# A minibinder against a bacterial molybdenum cofactor biosynthesis protein

The starting design was a 63-residue minibinder that lay with its strands and loops against a highly charged surface of its target, a bacterial molybdenum cofactor biosynthesis protein.

Target sequence: MAKVTGIARREKLRGEIETIDSVYIDEKTGLAGDIRGTALNRQVTLLSQNSWNDVCHELNAQIPWTYRRANILIENIDFLHRSGYEIQVGEVILEVTRETDPCPRMDEQFDGLTEALMSNWRGGVCCNVKKGGDVKLGSIVKILV

Starting binder sequence: QMPKYWLFQEKSSKSEPFYTKEEAIRAALERGYDRFQVEGPDDDDGAKAELLDSNGRVIQVYR

Modelled complex:
Amino acid sequence: MAKVTGIARREKLRGEIETIDSVYIDEKTGLAGDIRGTALNRQVTLLSQNSWNDVCHELNAQIPWTYRRANILIENIDFLHRSGYEIQVGEVILEVTRETDPCPRMDEQFDGLTEALMSNWRGGVCCNVKKGGDVKLGSIVKILV
Amino acid sequence: QMPKYWLFQEKSSKSEPFYTKEEAIRAALERGYDRFQVEGPDDDDGAKAELLDSNGRVIQVYR
């Protein structure tokens, strides 16, 4: 069963990553307090714990997931490698728009991280918010058919 | 190696990846799209997205 295991936001460019236990997600402004929340087709970024574990194993390291700079970490999920489908996160409905394009800045935090994330959508997915609501650690996640 | 540009029809969450902006625009025009967006590449500061018309002219830029 897929569930939320991490929530993170960044209130300003190049600012500190804040991890939080719960957050509101809005259809127009995305994850509350997140600077990218109004970004067209990239309002919320989801990361698979499974994919992150694969990256850490490949790099032989234990790297904090926030180095990816995603908003929501989800265990026990494998994202489809396509766009246009919906993911339910608690009461929130997100539409996947594309895979992330990992930023070279991540190599500044850990050498080799950017390239490791480029394979198999391991960097996560970008989403638009179709229906807003509250999300918290432990919220159930479902890929909608 | 990885496509850096993403083509969306206006009001659609479905995207198609392309290696260059020009390839994305050409595909949209060949398909007869009325309005479409080309987004990319991403960086930590955001991604540029452009809305284009059926003649390939940029009519709006987003951050």

All structures and outcomes here were computed rather than measured, so each verdict on binding is a prediction from a modelled interface.

On the binder's first strand, Lys4 formed a salt bridge with target Asp101, Trp6 rested on target Arg98, and Phe8 lay against target Asn41 and Thr97. Just before this strand, Met2 covered target Glu99, Asp101, Pro102 and Met118. In the loop after it, Ser13 hydrogen-bonded to target Glu95 and Asn128, and Ser15 to target Ser83 and Thr97.

The binder's third strand offered Gln37 to target Asn41 and Glu39 to target Arg42 and Arg98. An acidic loop followed, in which Asp42, Asp44 and Asp45 paired with target arginines.

Each candidate carried substitutions in the binder and was compared with the parent, meaning the best design up to that point.

## K4Y/D44E

The K4Y/D44E candidate ranked far worse than the starting design. Tyrosine removed the charge that binder Lys4 had presented to target Asp101, while glutamate lengthened a loop side chain already bridging to target Arg69 and Arg105. Either could have upset the charge pairing, but the candidate had no reliable pose to show which.

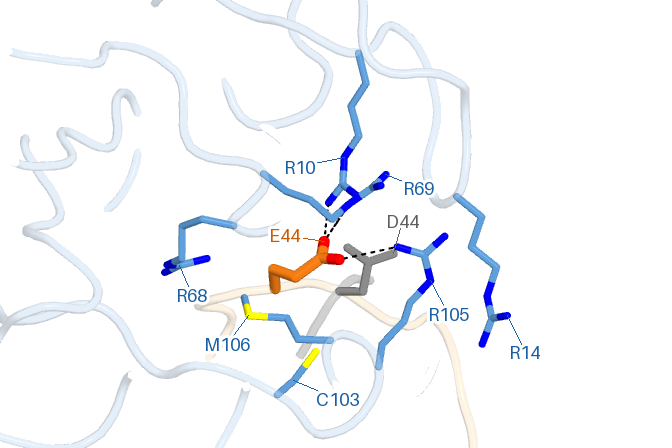
D44E is shown near target Arg14, Arg69 and Arg105, with the old side chain in gray, the new one in orange and target residues in blue. Each close-up shows one of several predicted models, with close polar atoms joined by dashes; a bond that most other predictions lack is treated as absent in the text.

## D42E/A47D

Computed binding went down sharply with D42E/A47D. Binder Asp42 had bridged to target Arg98 and hydrogen-bonded with target Asp101, a close fit that a longer side chain may have strained. Binder Ala47 had touched target Arg42, so an acid there looked complementary, yet no trustworthy complex emerged.

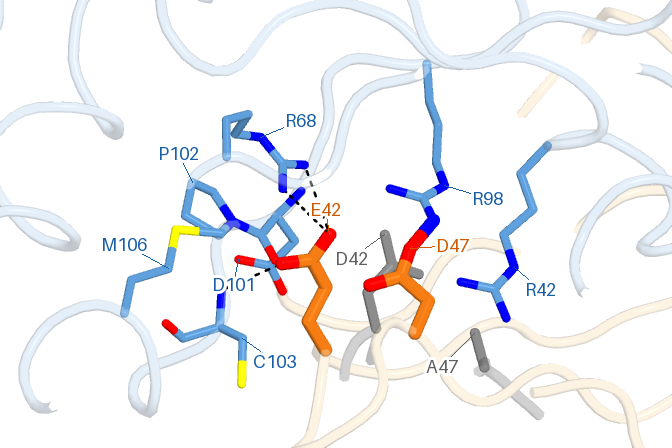
D42E/A47D is shown with target Arg42, Arg98 and Asp101.

## D42N/D43M

D42N/D43M was predicted to impair binding severely. Asparagine kept the size of binder Asp42 but lacked its charge for target Arg98. Methionine put a long nonpolar chain where binder Asp43 had only grazed target Cys103. With the pose uncertain, neither effect could be confirmed.

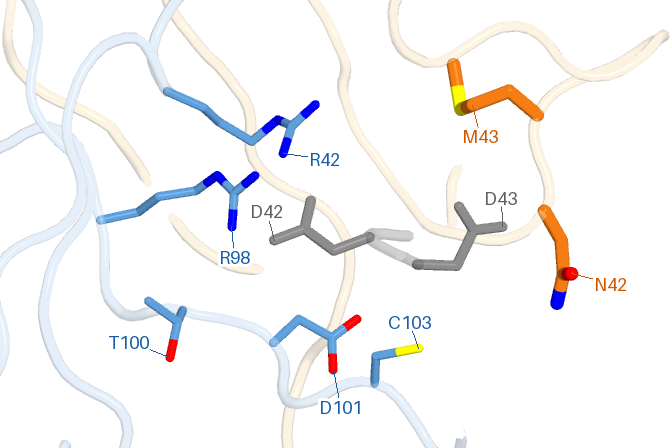
D42N/D43M is laid onto the parent's pose beside target Arg98, Asp101 and Cys103.

## F8I/K14E

By the score, F8I/K14E was inferior to the parent. Branched isoleucine replaced the flat ring lying on target Asn41 and Thr97, and may have covered them less well. The charge reversal affected binder Lys14, which had scarcely reached target Ser83 and Gly84. The new contacts remained unresolved.

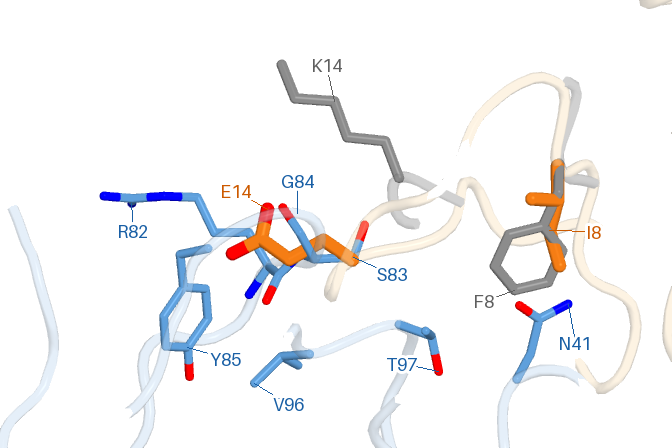
F8I/K14E is overlaid on the parent's pose near target Asn41, Ser83, Gly84 and Thr97.

## K4L/P41Y

The pair K4L/P41Y was expected to hurt binding greatly. Leucine could not reproduce the salt bridge from binder Lys4 to target Asp101. Binder Pro41 had made little contact with that aspartate, although its ring may have helped shape the loop. The candidate could not be placed with confidence.

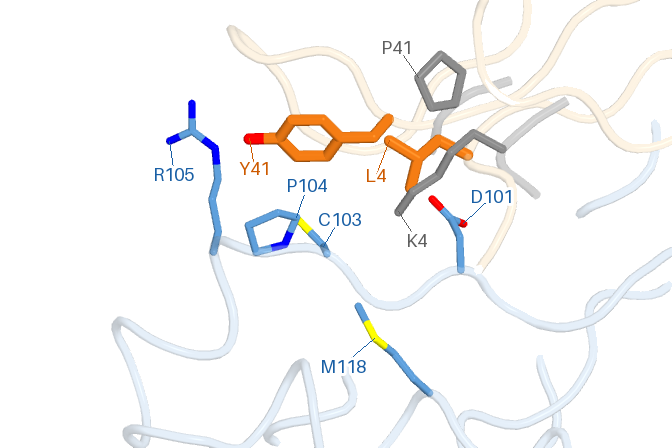
K4L/P41Y appears with target Asp101, Pro104 and Met118.

## D42S/D43T

D42S/D43T ranked better and became the parent. Binder Ser42 gave up the salt bridge to target Arg98, kept the backbone-mediated hydrogen bonds with target Asp101, and added a bond to that residue's side chain. A small hydroxyl donor plausibly suited this acidic neighbour better than another carboxylate had. Binder Thr43, like the aspartate before it, only brushed target Cys103, though its share in the gain could not be separated.

Elsewhere, the backbone of binder Ala47 gained a hydrogen bond to target Arg42. Binder Lys4 lost its packing against target Asp101, as did binder Tyr62 against target Leu40.

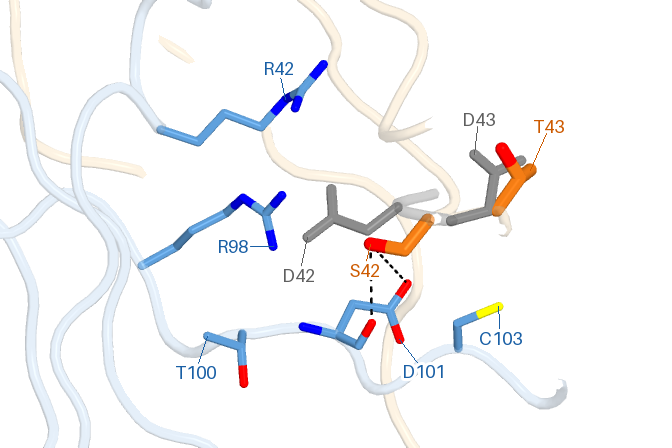
D42S/D43T is shown among target Arg98, Asp101 and Cys103.

## W6D/F8Q

Against the new parent, W6D/F8Q was far inferior by the score. Binder Trp6 had covered target Arg98 and Asp101, and binder Phe8 had covered target Asn41 and Thr97. Aromatic rings offer broad packing surfaces even to polar residues, and the smaller replacements probably could not match them. No dependable pose was obtained.

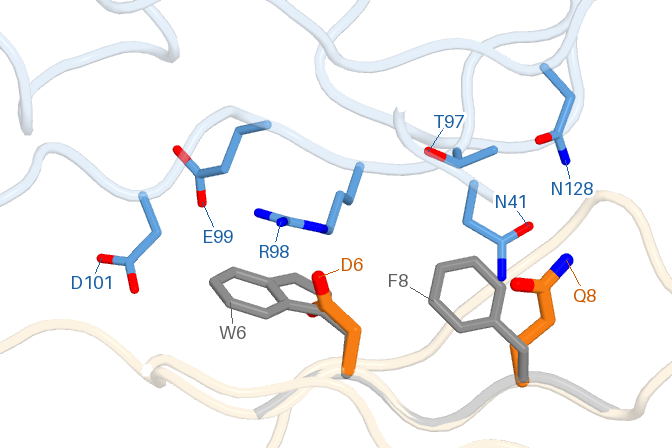
W6D/F8Q is laid onto the parent's pose near target Asn41, Thr97, Arg98 and Asp101.

## K4R/E39R

With K4R/E39R, computed binding fell steeply. Position 4, by then only in glancing contact with target Asp101, kept its positive charge. Position 39 reversed its charge where glutamate had paired with target Arg42 and Arg98. Repulsion there was a reasonable inference, although the geometry was too uncertain to confirm it.

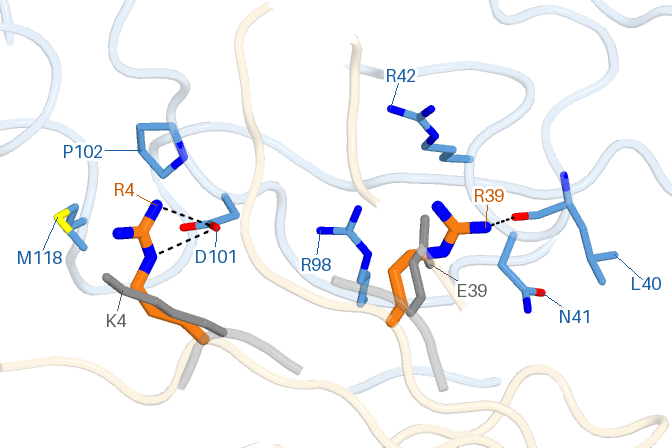
K4R/E39R appears with target Arg42, Arg98 and Asp101.

## S15A/P41K

S15A/P41K ranked much worse. Alanine lacked the hydroxyl through which binder Ser15 had bonded to the backbone of target Thr97. Lysine placed a positive charge near target Asp101, but removed proline's restraint on the binder loop. Either loss might have mattered, and the complex was left poorly defined.

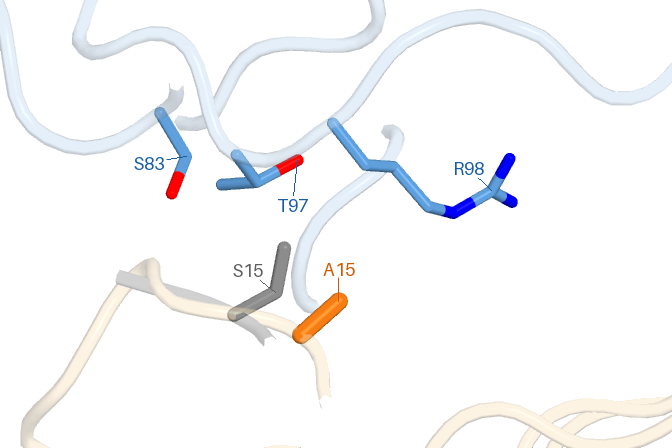
S15A is shown beside target Ser83, Thr97 and Arg98.

## S13Q/T43D

A large impairment of binding was predicted for S13Q/T43D. Binder Ser13 had hydrogen-bonded to target Glu95 and Asn128, and glutamine may have been too long for that spacing. T43D restored the starting aspartate at a marginal contact with target Cys103. Neither new side chain could be located reliably.

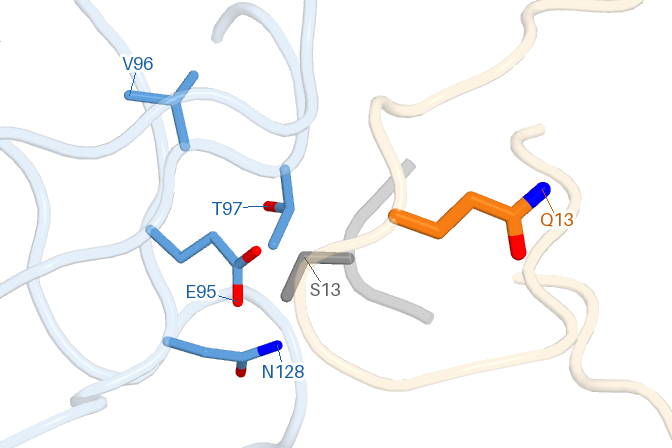
S13Q is overlaid on the parent's pose near target Glu95 and Asn128.

## F8L/P41V

F8L/P41V was expected to hurt binding badly, and it yielded no convincing pose. Leucine preserved nonpolar character opposite target Asn41 and Thr97 but, like isoleucine, lacked a flat face. Valine replaced the binder's loop proline at the fringe of target Asp101, so altered loop shape was also a possible cause.

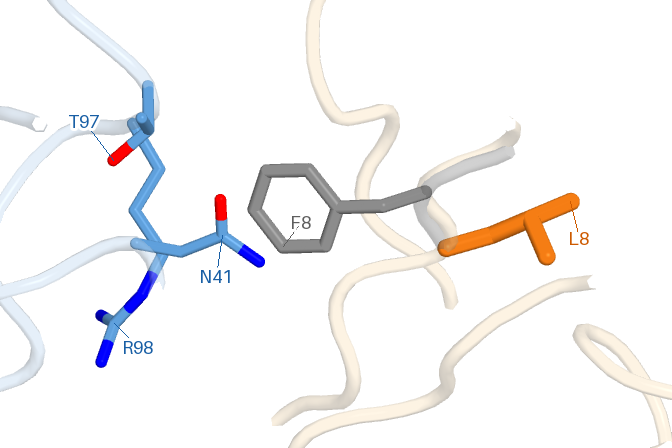
F8L is laid onto the parent's pose beside target Asn41, Thr97 and Arg98.

## S42K/R63Y

The S42K/R63Y candidate ranked far below the parent. Lysine might have complemented target Asp101 in charge, but was perhaps too long to reproduce the close hydrogen bonds of binder Ser42. The binder's terminal Arg63 had hardly met target Arg42, so its contacts explained little. The new arrangement was uncertain.

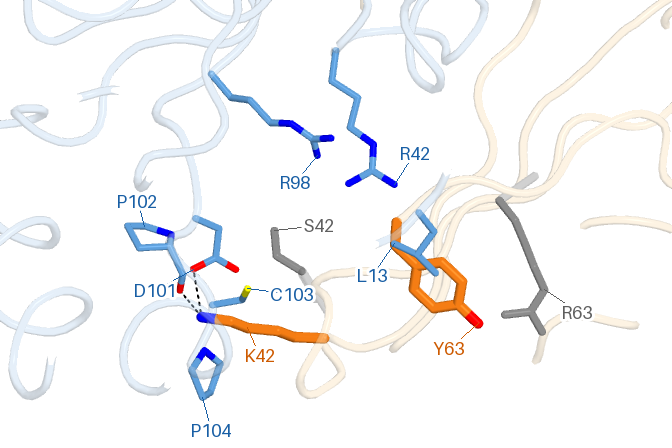
S42K/R63Y is shown with target Arg42, Arg98 and Asp101.

## F8I/S42D

Computed binding dropped a long way with F8I/S42D. The candidate lost the ring on target Asn41 and Thr97 and put a carboxylate back beside target Asp101. Both changes agreed with earlier hints about shape and charge, but no credible pose was available to apportion the loss.

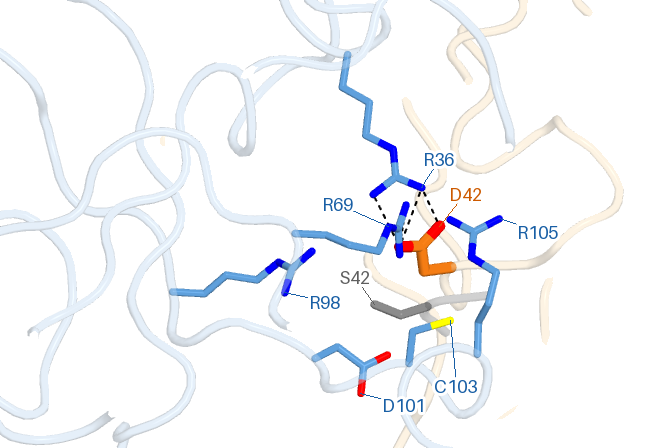
S42D appears among target Arg98, Asp101 and Cys103.

## F8N/D44E

F8N/D44E was greatly inferior by the score. Asparagine offered much less packing surface than binder Phe8 had. Binder Asp44 bridged to target Arg14, Arg69 and Arg105 in this parent, and an extra methylene may have displaced its charge. The placement of the candidate again remained in doubt.

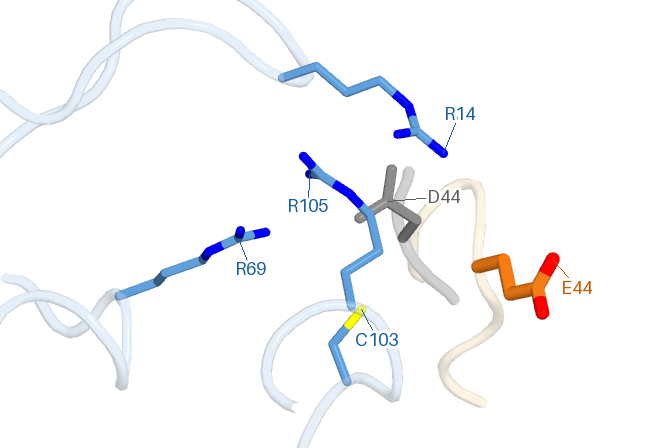
D44E is shown with target Arg14, Arg69 and Arg105.

## K4R/E39D

K4R/E39D was predicted to improve binding and was carried forward. Where lysine had made only slight contact, binder Arg4 formed a salt bridge with target Asp101, lay against it and target Met118, and hydrogen-bonded to the backbone of target Pro102. The broad guanidinium group probably made this reach possible. The shorter binder Asp39 kept the bridge to target Arg98 but lost that to Arg42.

Binder Gln37 moved its hydrogen bond from target Asn41 to the backbone of target Leu40, and binder Ser42 settled against target Cys103. Binder Met2 left target Pro102, while binder Asp44 lost target Arg69 and approached the like charge of target Glu108.

This candidate differed from K4R/E39R only at position 39, so the predictions clearly preferred aspartate to arginine there. The separate value of K4R remained unknown.

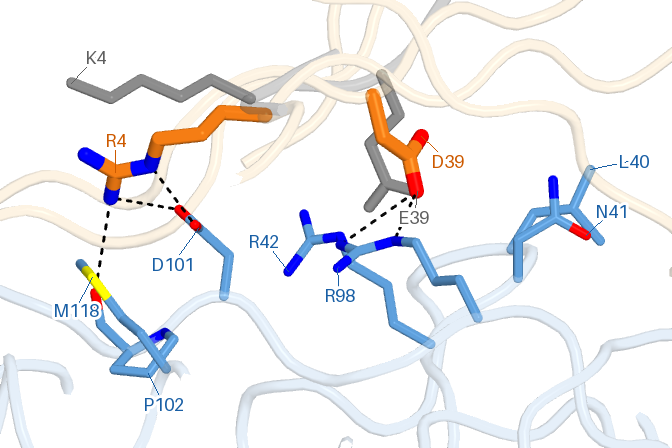
K4R/E39D appears with target Arg42, Arg98, Asp101, Pro102 and Met118.

## W6E/T20S

W6E/T20S ranked far worse than the updated parent and gave no reliable complex. Binder Thr20 had lacked any steady contact with the target, which made loss of the Trp6 ring from target Arg98 and Asp101 the likelier cause. An acid there, whether glutamate or aspartate, might also have been repelled by Asp101.

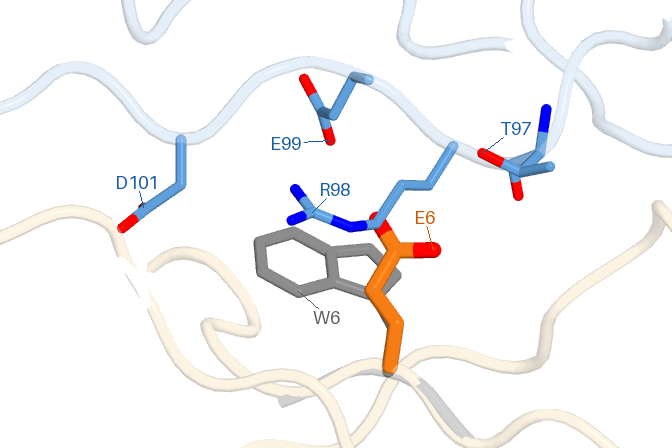
W6E is overlaid on the parent's pose near target Arg98, Glu99 and Asp101.

## Q37R/D45E

Computed binding went up greatly with Q37R/D45E, and both substitutions were kept. Binder Arg37 packed against target Leu40 in place of glutamine's hydrogen bond to its backbone, plausibly using arginine's long aliphatic stem. Binder Glu45 lost the salt bridge that aspartate had made with target Arg14 and merely skimmed target Leu13. Binder Asp39 exchanged its bridge to target Arg98 for a hydrogen bond to target Asn41. These contacts did not readily explain so large a gain.

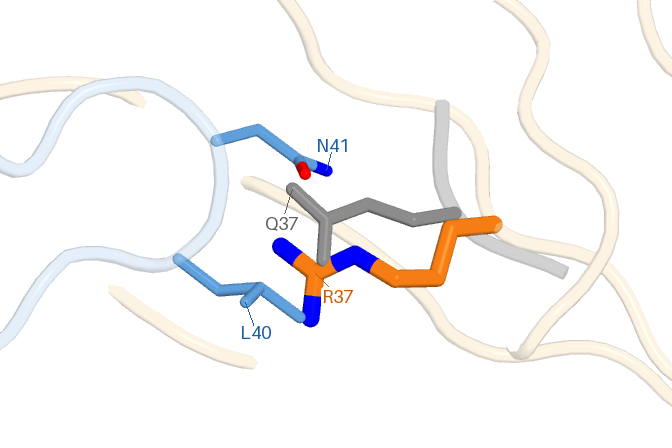
Q37R is shown beside target Leu40 and Asn41.

## The resulting design and what the target favored

The best design overall carried K4R/Q37R/E39D/D42S/D43T/D45E. It ranked far better than the start, and its interface was predicted with confidence.

Final binder sequence: QMPRYWLFQEKSSKSEPFYTKEEAIRAALERGYDRFRVDGPSTDEGAKAELLDSNGRVIQVYR

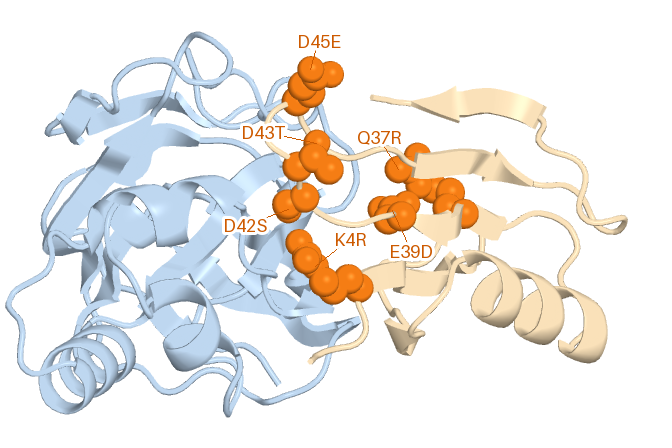
The whole final complex is shown with the target in pale blue, the binder in pale orange and the side chains that differ from the start as orange spheres.

Because substitutions came in pairs, most preferences at single positions were inferences. On the binder's first strand, the predictions favored aromatic rings: Trp6 over target Arg98 and Asp101, and Phe8 over target Asn41 and Thr97. Around target Asp101 they favored a positive side chain at binder position 4 and a small hydroxyl at 42, with Met2 packed alongside. The short hydrogen-bonding side chains of binder Ser13 and Ser15 held the target strands at Glu95, Asn128 and Thr97.

On the binder's third strand, the favored combination was a long Arg37 against target Leu40 and a short Asp39 beside target Asn41. Binder Asp44 supplied an acid for target Arg14, although it stayed close to target Glu108.

The predictions disfavored candidates that removed either aromatic ring, replaced binder Pro41, Ser13 or Ser15, neutralized position 4, made position 39 positive, or put longer side chains at 42 or 44. Despite the target's many arginines, the better designs shed several salt bridges to them, which suggested that close packing and well-placed hydrogen bonds counted for more than added negative charge.